The target is a PepSY domain-containing protein from Roseivivax.

Target sequence (residues cited without a prefix): MTRSALAALLAALCPVPASAQQDASRPETGRADIVRIMDVLAGIRCEIAPDDIEPTRSGYALHDVLCPDGRYEIVLDDSLQITDRRRQ

Starting antibody Fv (heavy chain H:, light chain L:, each numbered sequentially): VH: QVQLQQSGAELVKPGASVKISCKASGYTFTDFNLNWVKQRPGKGLEWIGQIKVHNGKTNYNGKFKGKATLTADKSSSTAYMQFSSLTSEDSAVYFCARGAPIHPGAWDYWGQGTTLTVSS VL: DIQMTQTTSSLSASLGDRVSISCRASQDILNYLNWYQQKPDGTVKLLIHYATNLESGVPSRFSGSGFGTDYSLTITNLEQEDIATYFCQQTLSRPYTFGAGTKLEIK

Here is the predicted structure of the unmutated complex.
């Protein structure tokens, strides 16, 4: 009866191959996040290169975001809400 | 009329350093990134690194960290790539290429290439 | 790192032919795929960016297609000036990587 807890612990020893994920710190992974982030920026008429999207523990750091009035550093939370915006 | 003019061919000895230049004209130098590419004869193309001209930030291919150093001089609209501790494996043609800084990030203009020969 | 594979290293064709050059990425690259032409004199020219966007001044007999991991460059009505090596490149994530190239010869 206690072996189900050990089986759960042994299943946790089957690690996700970290080498399959470039951005292991990302709260979400892959293509959908890039598209959603670019859509958020498009809503404020801003653009980014996809490799300037840096996943963080609490969301994303967006580097060199180009807006009509200049370049910005932008921080998103894990719900893709803008929590900081700094003119370069 | 966009042009990237690279410095001339270099013949150097193993262990030396070299600095290759890429002079930009026909556009606002700080509006684009510059990329550097290595091509050995009969080989494909390898990305060395990128410099974001507007702020000087660099990104390197891990294969070239500690080998290549990228800089840019805004006043002369010139980017530089310096190699150190040269070996025969560094003999290649080196290109600079302009890249758009945002989506979709095309590399629309390339320099003519600079041949580097490292010979003992 | 994203690997880019061009399985055909060289291709021989006749003037007026239609050829296609394949490029496969090791993972989805979201159409961040460029095609370059390198002439025999070593000069490099961008033909197509973002998988399908033809560059200004490039003949319309060049076209790009594909999505996900599978991309192609198609050249119709081959001309003598098309003798070159063709490279694909991904720019989705660093390090940016190129295919090994496909050398096109006219027989």
């Amino acid at each position: 009866m206690t072996r189900s807890a050990l089986a759960a612990l042994l299943a946790a020893l089957c690690p996700v191959p970290a080498s399959a994920q470039q951005d292991a710190s990302r709260p979400e992974t892959g293509r959908a996040d890039i598209v959603r982030i670019m859509d958020v920026l498009a809503g404020i008429r801003c653009e980014i290169a996809p490799d300037d999207i840096e996943p963080t523990r609490s969301g994303y750091a967006l580097h060199d975001v180009l807006c009509p009035d200049g370049r910005y550093e932008i921080v998103l939370d894990d719900s893709l809400q803008i929590t900081d915006r700094r003119r370069q | 009329q966009v042009q990237l003019q690279q410095s001339g061919a270099e013949l150097v000895k193993p262990g030396a350093s070299v600095k290759i230049s890429c002079k930009a004209s026909g556009y606002t130098f700080t509006d684009f990134n510059l990329n550097w590419v290595k091509q050995r004869p009969g080989k494909g193309l390898e990305w060395i690194g990128q410099i974001k001209v507007h702020n000087g930030k660099t990104n390197y291919n891990g294969k070239f960290k500690g080998k290549a150093t990228l800089t840019a001089d805004k006043s002369s609209s010139t980017a530089y790539m310096q190699f150190s501790s040269l070996t025969s494996e560094d003999s290649a043609v080196y290109f600079c290429a302009r890249g758009a800084p945002i989506h979709p990030g095309a590399w629309d203009y390339w320099g003519q290439g600079t041949t580097l020969t490292v010979s003992s | 790192d994203i690997q880019m594979t061009q399985t055909t290293s060289s291709l021989s064709a006749s003037l007026g032919d239609r050829v296609s050059i394949s490029c496969r990425a090791s993972q989805d690259i979201l159409n961040y795929l460029n095609w370059y032409q390198q002439k025999p004199d070593g000069t490099v020219k961008l033909l197509i960016h973002y998988a399908t966007n033809l560059e200004s001044g490039v003949p319309s007999r060049f076209s790009g297609s594909g999505f996900g991991t599978d991309y192609s460059l198609t050249i119709t009505n081959l001309e003598q000036e098309d003798i070159a090596t063709y490279f694909c490149q991904q720019t989705l994530s660093r390090p940016y990587t190129f295919g090994a190239g496909t050398k096109l010869e006219i027989k």

Nothing here is measured in a lab; all structures and outcomes are computed predictions.

## Mutant 1

Is the mutant with L:Y32M, L:S93G, L:R94P and L:Y96R predicted to bind worse than the starting design, our template? Yes, far worse.

L:Arg94 holds Asp51 through a salt bridge and a hydrogen bond, which proline cannot supply. L:Arg96 trades the tyrosine's hydrogen bond to Asp51 for a salt bridge, and L:Met32 adds contact with Met38. However, the binder shifts, and H:His103 loses Met38 and Ile48. No single mutation can be blamed.

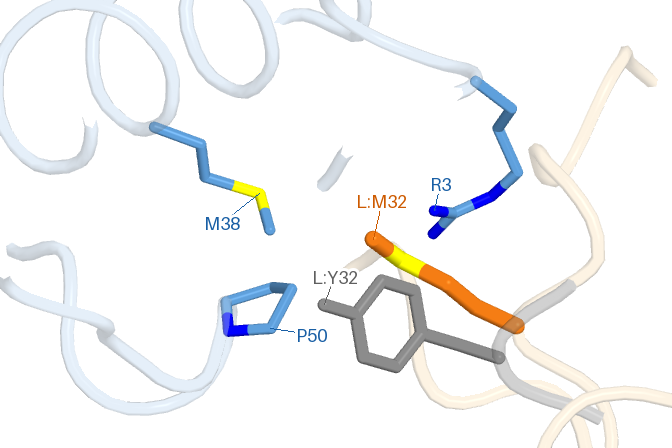
L:Y32M near Arg3, Met38 and Pro50, with the old side chain gray, the new one orange and target residues blue. Only one of the repeated predictions is pictured each time, with dashes for its possible hydrogen bonds; the text goes by what most predictions agree on, which may be fewer bonds.

## Mutant 2

Could H:H54T weaken the interaction? Yes, weaker binding is predicted.

H:His54 hydrogen-bonds to Asp64 and Arg71, whereas threonine, probably too short, only grazes Arg71. The pose moves, and the heavy chain's third loop loses contacts with Met38 and Ile48.

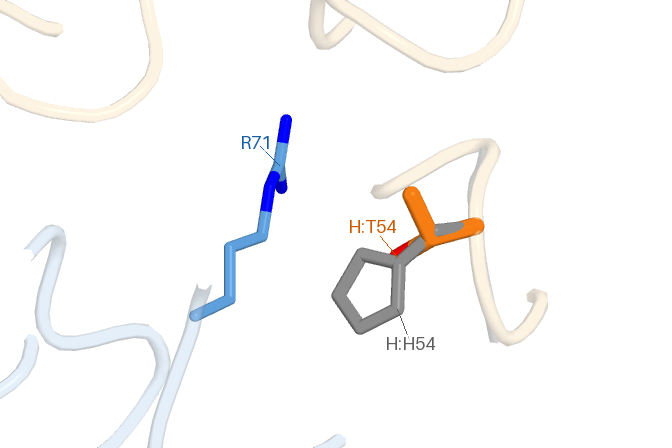
H:H54T beside Arg71.

## Mutant 3

Up, down or flat: where does H:N33D send predicted binding? Down.

Neither asparagine nor aspartate keeps a stable contact with the target here, so the contacts do not explain the decline.

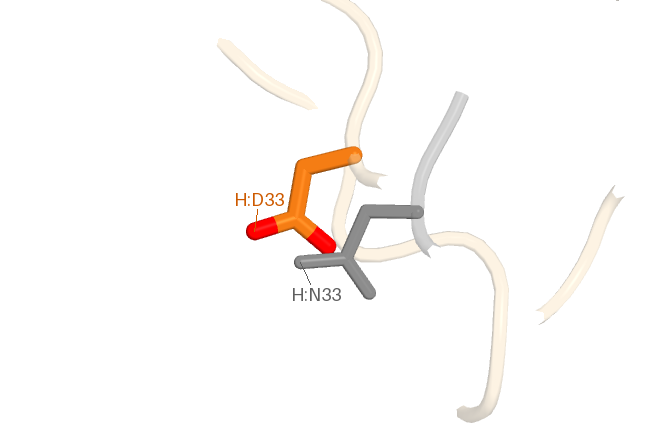
H:N33D, with no target residue close enough to show.

## Mutant 4

Would combining H:N33D, H:I102L, L:Y32F and L:L92F hurt the binder's grip? No, the predicted grip improves, and this mutant becomes the template.

In a shifted pose, H:Asp33 forms a salt bridge with Arg71. H:Leu102 rests on Cys67 and Pro68, while H:Pro104 takes over the isoleucine's contacts with Glu47 and Ile48. Both phenylalanines keep Pro50, with L:Phe32 adding Met38 and L:Phe92 adding Arg31 and Ile34.

Broader packing and the new charge pair may outweigh the loss of H:His54's hydrogen bonds and H:Lys52's salt bridge to Asp52. Since H:N33D alone is unfavorable, any benefit from it seems to depend on its companions.

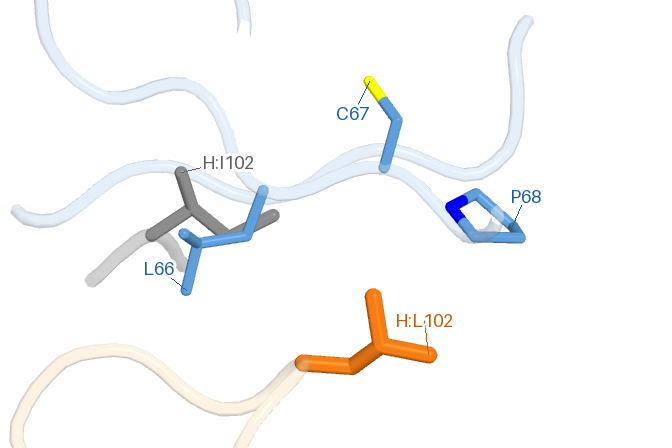
H:I102L beside Leu66, Cys67 and Pro68.

## Mutant 5

Does H:K52R make the binder less effective? Yes, it is predicted to bind less well.

Arginine keeps lysine's salt bridge to Asp64 and remains near the positive Arg71. Elsewhere, H:Leu102 loses Pro68, and L:Gln27 and L:Phe92 lose Arg31, though L:Asp28 gains a salt bridge to it. The bulkier group may disturb the fit despite conserving the charge.

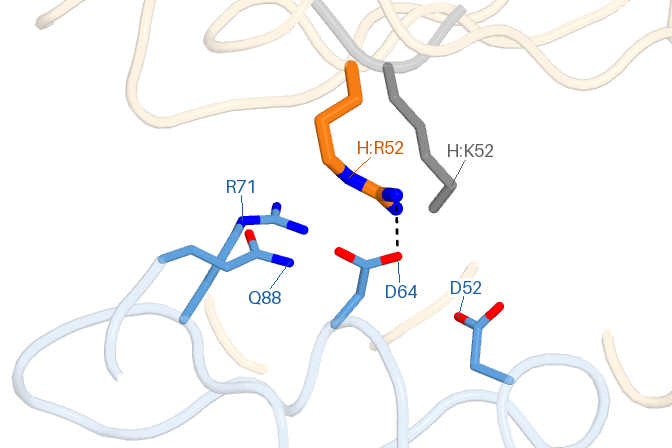
H:K52R among Asp52, Asp64, Arg71 and Gln88.

## Mutant 6

Should we expect L:L30V with L:F92N to boost binding? No, expect a decline.

Valine keeps Arg31 and Ile34 but no longer reaches Val35. The small, polar asparagine only brushes the target, where phenylalanine lies against Arg31, Ile34 and Pro50. Thinner nonpolar cover over this helical surface is a plausible cause.

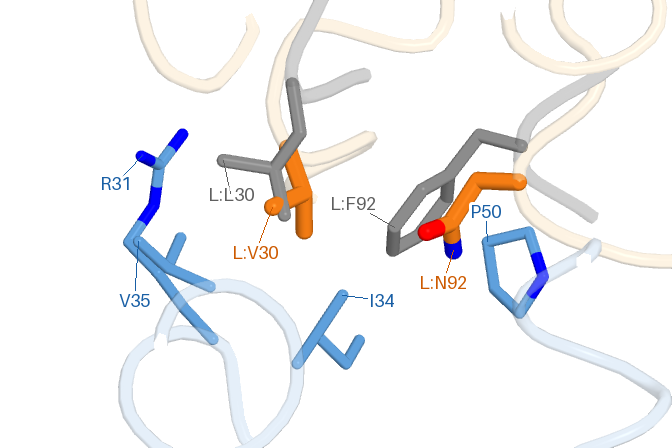
L:L30V and L:F92N near Arg31, Ile34, Val35 and Pro50.

## Mutant 7

Is the mutant with L:T91V and L:S93R going to bind worse? Yes, according to the prediction.

L:Val91 skims Pro50, just as threonine does. L:Ser93 hardly meets Asp51, but its replacement puts a positive charge near Arg31. Repulsion may explain the result, although the mutations are not tested separately.

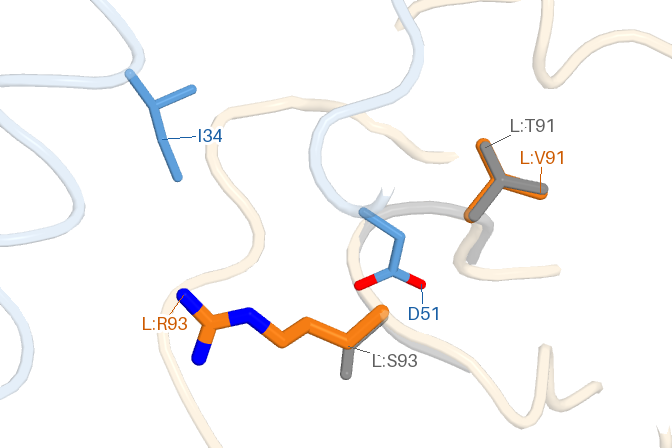
L:S93R and L:T91V with Ile34 and Asp51.

## Mutant 8

Could H:P101R, H:L102P, H:P104L and L:F92L together weaken the interaction? Yes, they are expected to.

H:Arg101 settles against Leu66, but H:Pro102 gives up Cys67 and Pro68. H:Leu104 contacts Met38 and Glu47 while dropping Ile48, Ala49 and Leu66, and L:Leu92 keeps only Pro50. The lost packing apparently matters more than the gains.

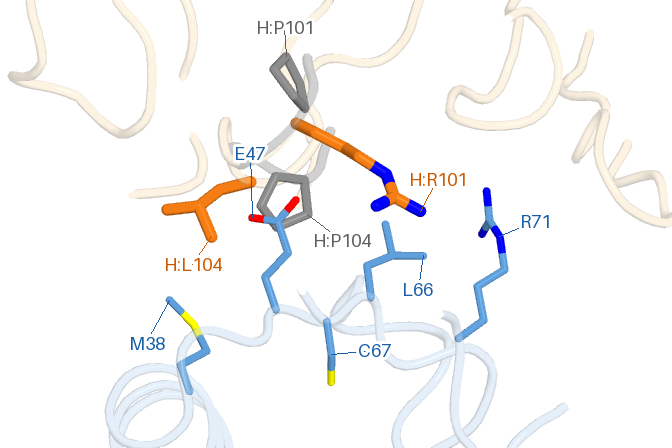
H:P104L and H:P101R with Met38, Glu47, Leu66, Cys67 and Arg71.

## Mutant 9

Up, down or flat: how does H:D33W affect predicted binding? Down, by a wide margin.

Tryptophan removes the charge that pairs with Arg71 and may be too bulky for the site. This mutant cannot be placed reliably on the target, so its contacts are unknown.

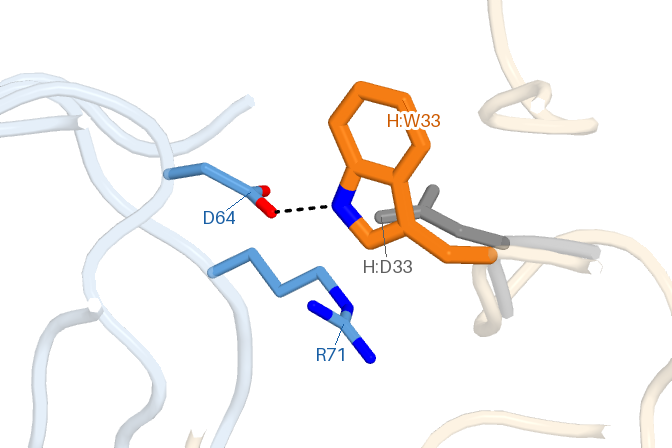
H:D33W with Asp64 and Arg71.

## Mutant 10

Would H:A100T with L:S93G hurt the binder's grip? Yes, the computed grip is much weaker.

Before and after, these positions only brush Leu66 and Asp51, respectively, so their own contacts do not explain the drop. H:Leu102 does lose Cys67 and Pro68, perhaps because a branched threonine or a flexible glycine alters how the loops sit.

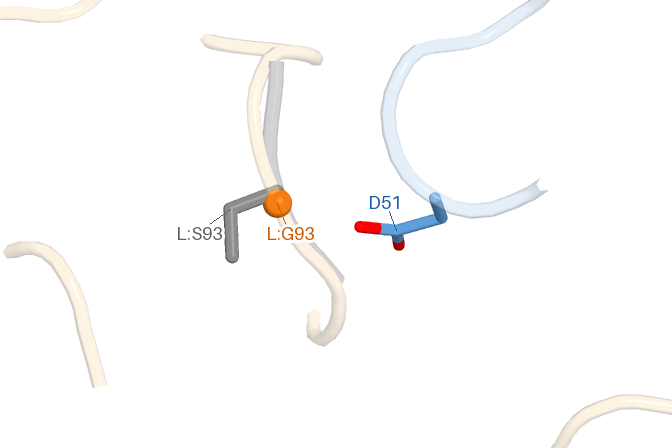
L:S93G beside Asp51.

## Mutant 11

Does H:P101W make the binder less effective? No, it is predicted to be more effective, and the mutation joins the template.

Proline scarcely reaches Leu66, whereas tryptophan lies against Pro68. Aromatic faces pair well with proline rings, which may explain the gain. H:Lys52 also regains its salt bridge to Asp52, H:His54 leans on Arg71 and H:His103 hydrogen-bonds to Glu47, although L:Tyr50 loses Met38.

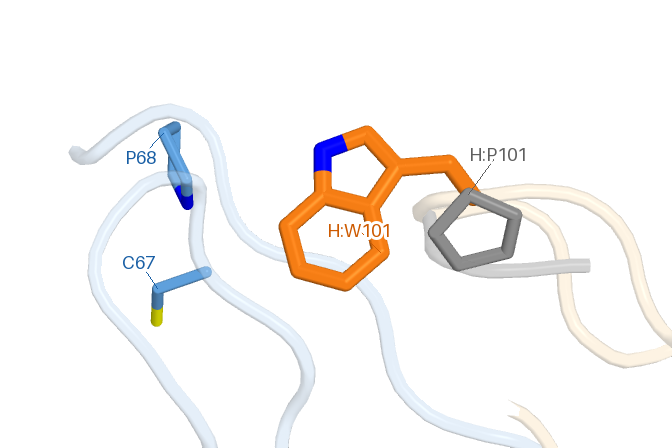
H:P101W beside Cys67 and Pro68.

## Mutant 12

Should we expect a boost from H:P104I, L:L30F, L:S93N and L:R94M? No, expect a steep decline.

In the template, H:Pro104 touches Leu66, L:Leu30 covers Arg31, Ile34 and Val35, and L:Arg94 forms salt bridges with Asp51 and Asp52. Methionine cannot replace that charge, but with no dependable model of the new complex, the cause remains uncertain.

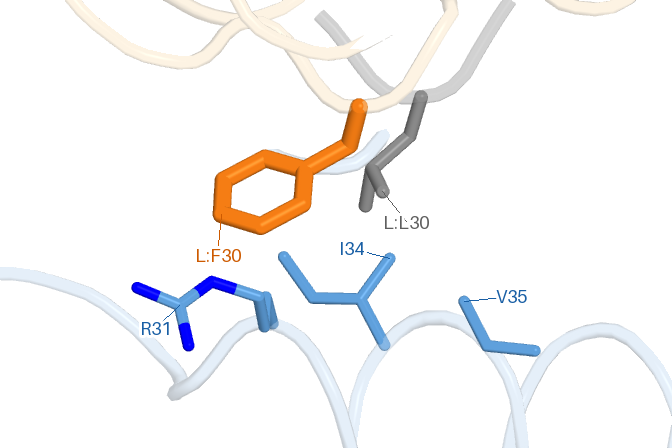
L:L30F with Arg31, Ile34 and Val35.

## Mutant 13

Is the H:W107M mutant going to bind worse? No, it is predicted to bind about equally, and the template stays unchanged.

Neither side chain makes lasting contact with the target, which may explain the tolerance. The salt bridge from H:Lys52 to Asp52 disappears at little apparent cost.

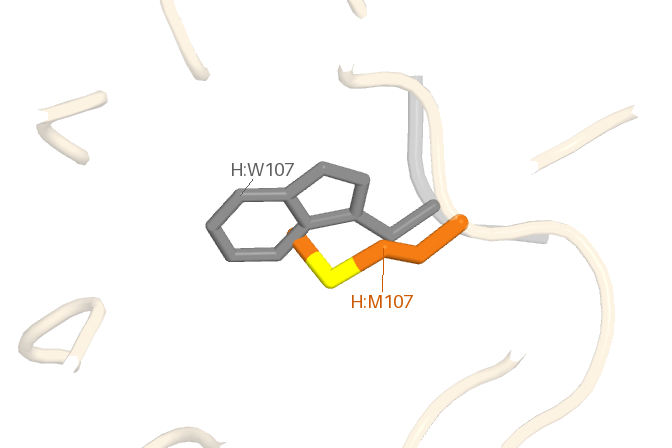
H:W107M, with no target residue near enough to draw.

## Mutant 14

Could H:D31E, H:H54R, H:W101T and L:L30Y weaken the interaction? Yes, predicted binding falls sharply.

H:Glu31 preserves the backbone hydrogen bond to Arg71. H:His54's packing on Arg71 and hydrogen bond to Gln88 give way to an arginine that probably repels Arg71. The pose shifts, with H:Thr101 losing Pro68 and L:Tyr30 losing Arg31, Ile34 and Val35. Any of these changes could contribute.

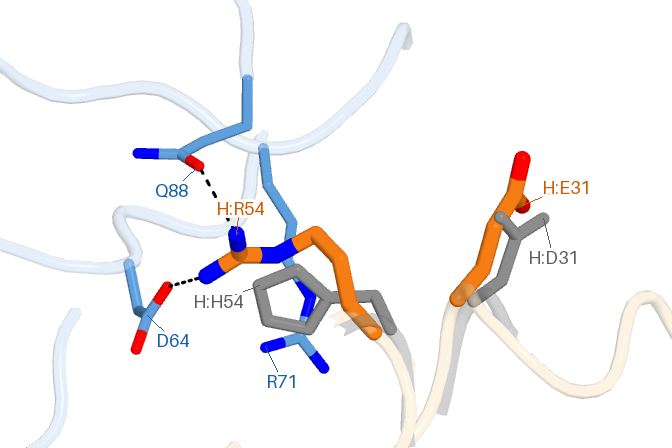
H:H54R and H:D31E near Asp64, Arg71 and Gln88.

## Mutant 15

Up, down or flat: what do H:H103V and H:W107M do to predicted binding? Up, and both enter the template.

Valine gives up histidine's hydrogen bond to Glu47, H:Lys52 loses Asp52, and neither new side chain steadily touches the target, so the contacts leave the gain unexplained. Since H:W107M alone is about neutral, H:H103V seems responsible, either by itself or with the methionine.

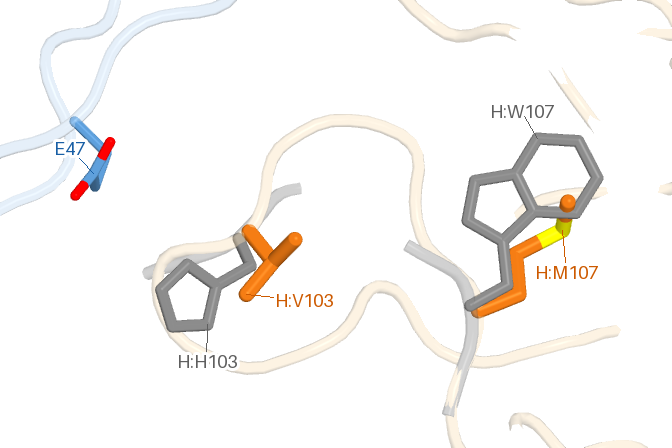
H:H103V and H:W107M with Glu47.

## Mutant 16

Would H:L102F, H:P104R, L:D28W and L:R94L hurt the binder's grip? Yes, the modelled grip is far weaker.

All four replace contact residues. H:Leu102 covers Leu66 through Pro68, H:Pro104 covers Glu47 through Ala49 plus Leu66, L:Asp28 meets Arg31, and L:Arg94 pairs with Asp51 and Asp52. No trustworthy pose emerges, and the individual effects cannot be separated.

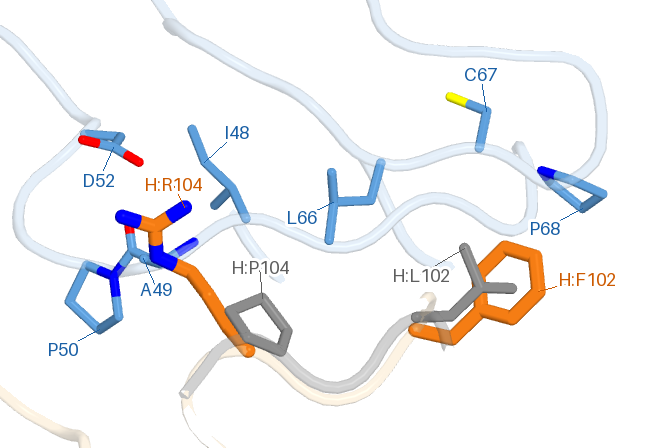
H:L102F and H:P104R laid onto the template's pose, near Ile48, Ala49, Pro50, Asp52 and Leu66 through Pro68.

## The best design and its lessons

Mutant 15 is the best overall, with far better predicted binding than the start. It carries H:N33D, H:P101W, H:I102L, H:H103V, H:W107M, L:Y32F and L:L92F.

Final sequence: VH: QVQLQQSGAELVKPGASVKISCKASGYTFTDFDLNWVKQRPGKGLEWIGQIKVHNGKTNYNGKFKGKATLTADKSSSTAYMQFSSLTSEDSAVYFCARGAWLVPGAMDYWGQGTTLTVSS VL: DIQMTQTTSSLSASLGDRVSISCRASQDILNFLNWYQQKPDGTVKLLIHYATNLESGVPSRFSGSGFGTDYSLTITNLEQEDIATYFCQQTFSRPYTFGAGTKLEIK

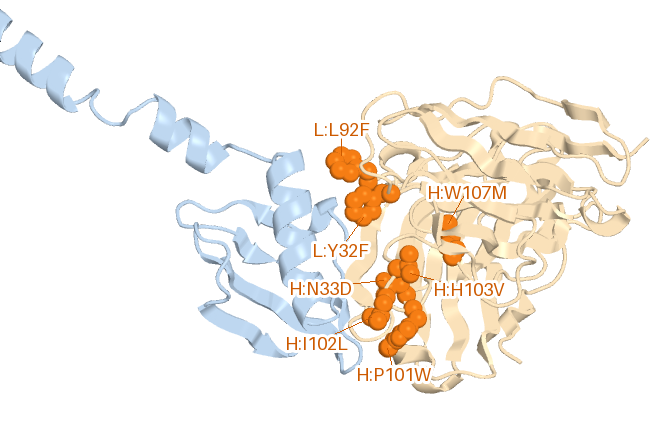
The final complex, with the target pale blue, the binder pale orange and the changed side chains as orange spheres.

The predictions favor nonpolar cover over two patches. H:Trp101, H:Leu102 and H:Pro104 together span Leu66 through Pro68 and Glu47 through Ala49. L:Leu30 and the aromatic L:Phe32 and L:Phe92 span Arg31, Ile34, Val35, Met38 and Pro50.

Around these patches, they favor complementary charges: L:Arg94 against Asp51 and Asp52, H:Lys52 against Asp64 and, in this pose, H:Asp33 against Arg71. They also favor histidine at H:54, beside Arg71 and Gln88, and valine at H:103, for reasons the contacts do not reveal.

The predictions argue against tryptophan at H:33, arginine at H:52 and threonine at H:54. Less certainly, because the evidence comes from combined mutations, they discourage removing L:Arg94's charge, resizing L:Leu30, shrinking L:Phe92, replacing L:Ser93 or adding positive charge near Arg31 or Arg71.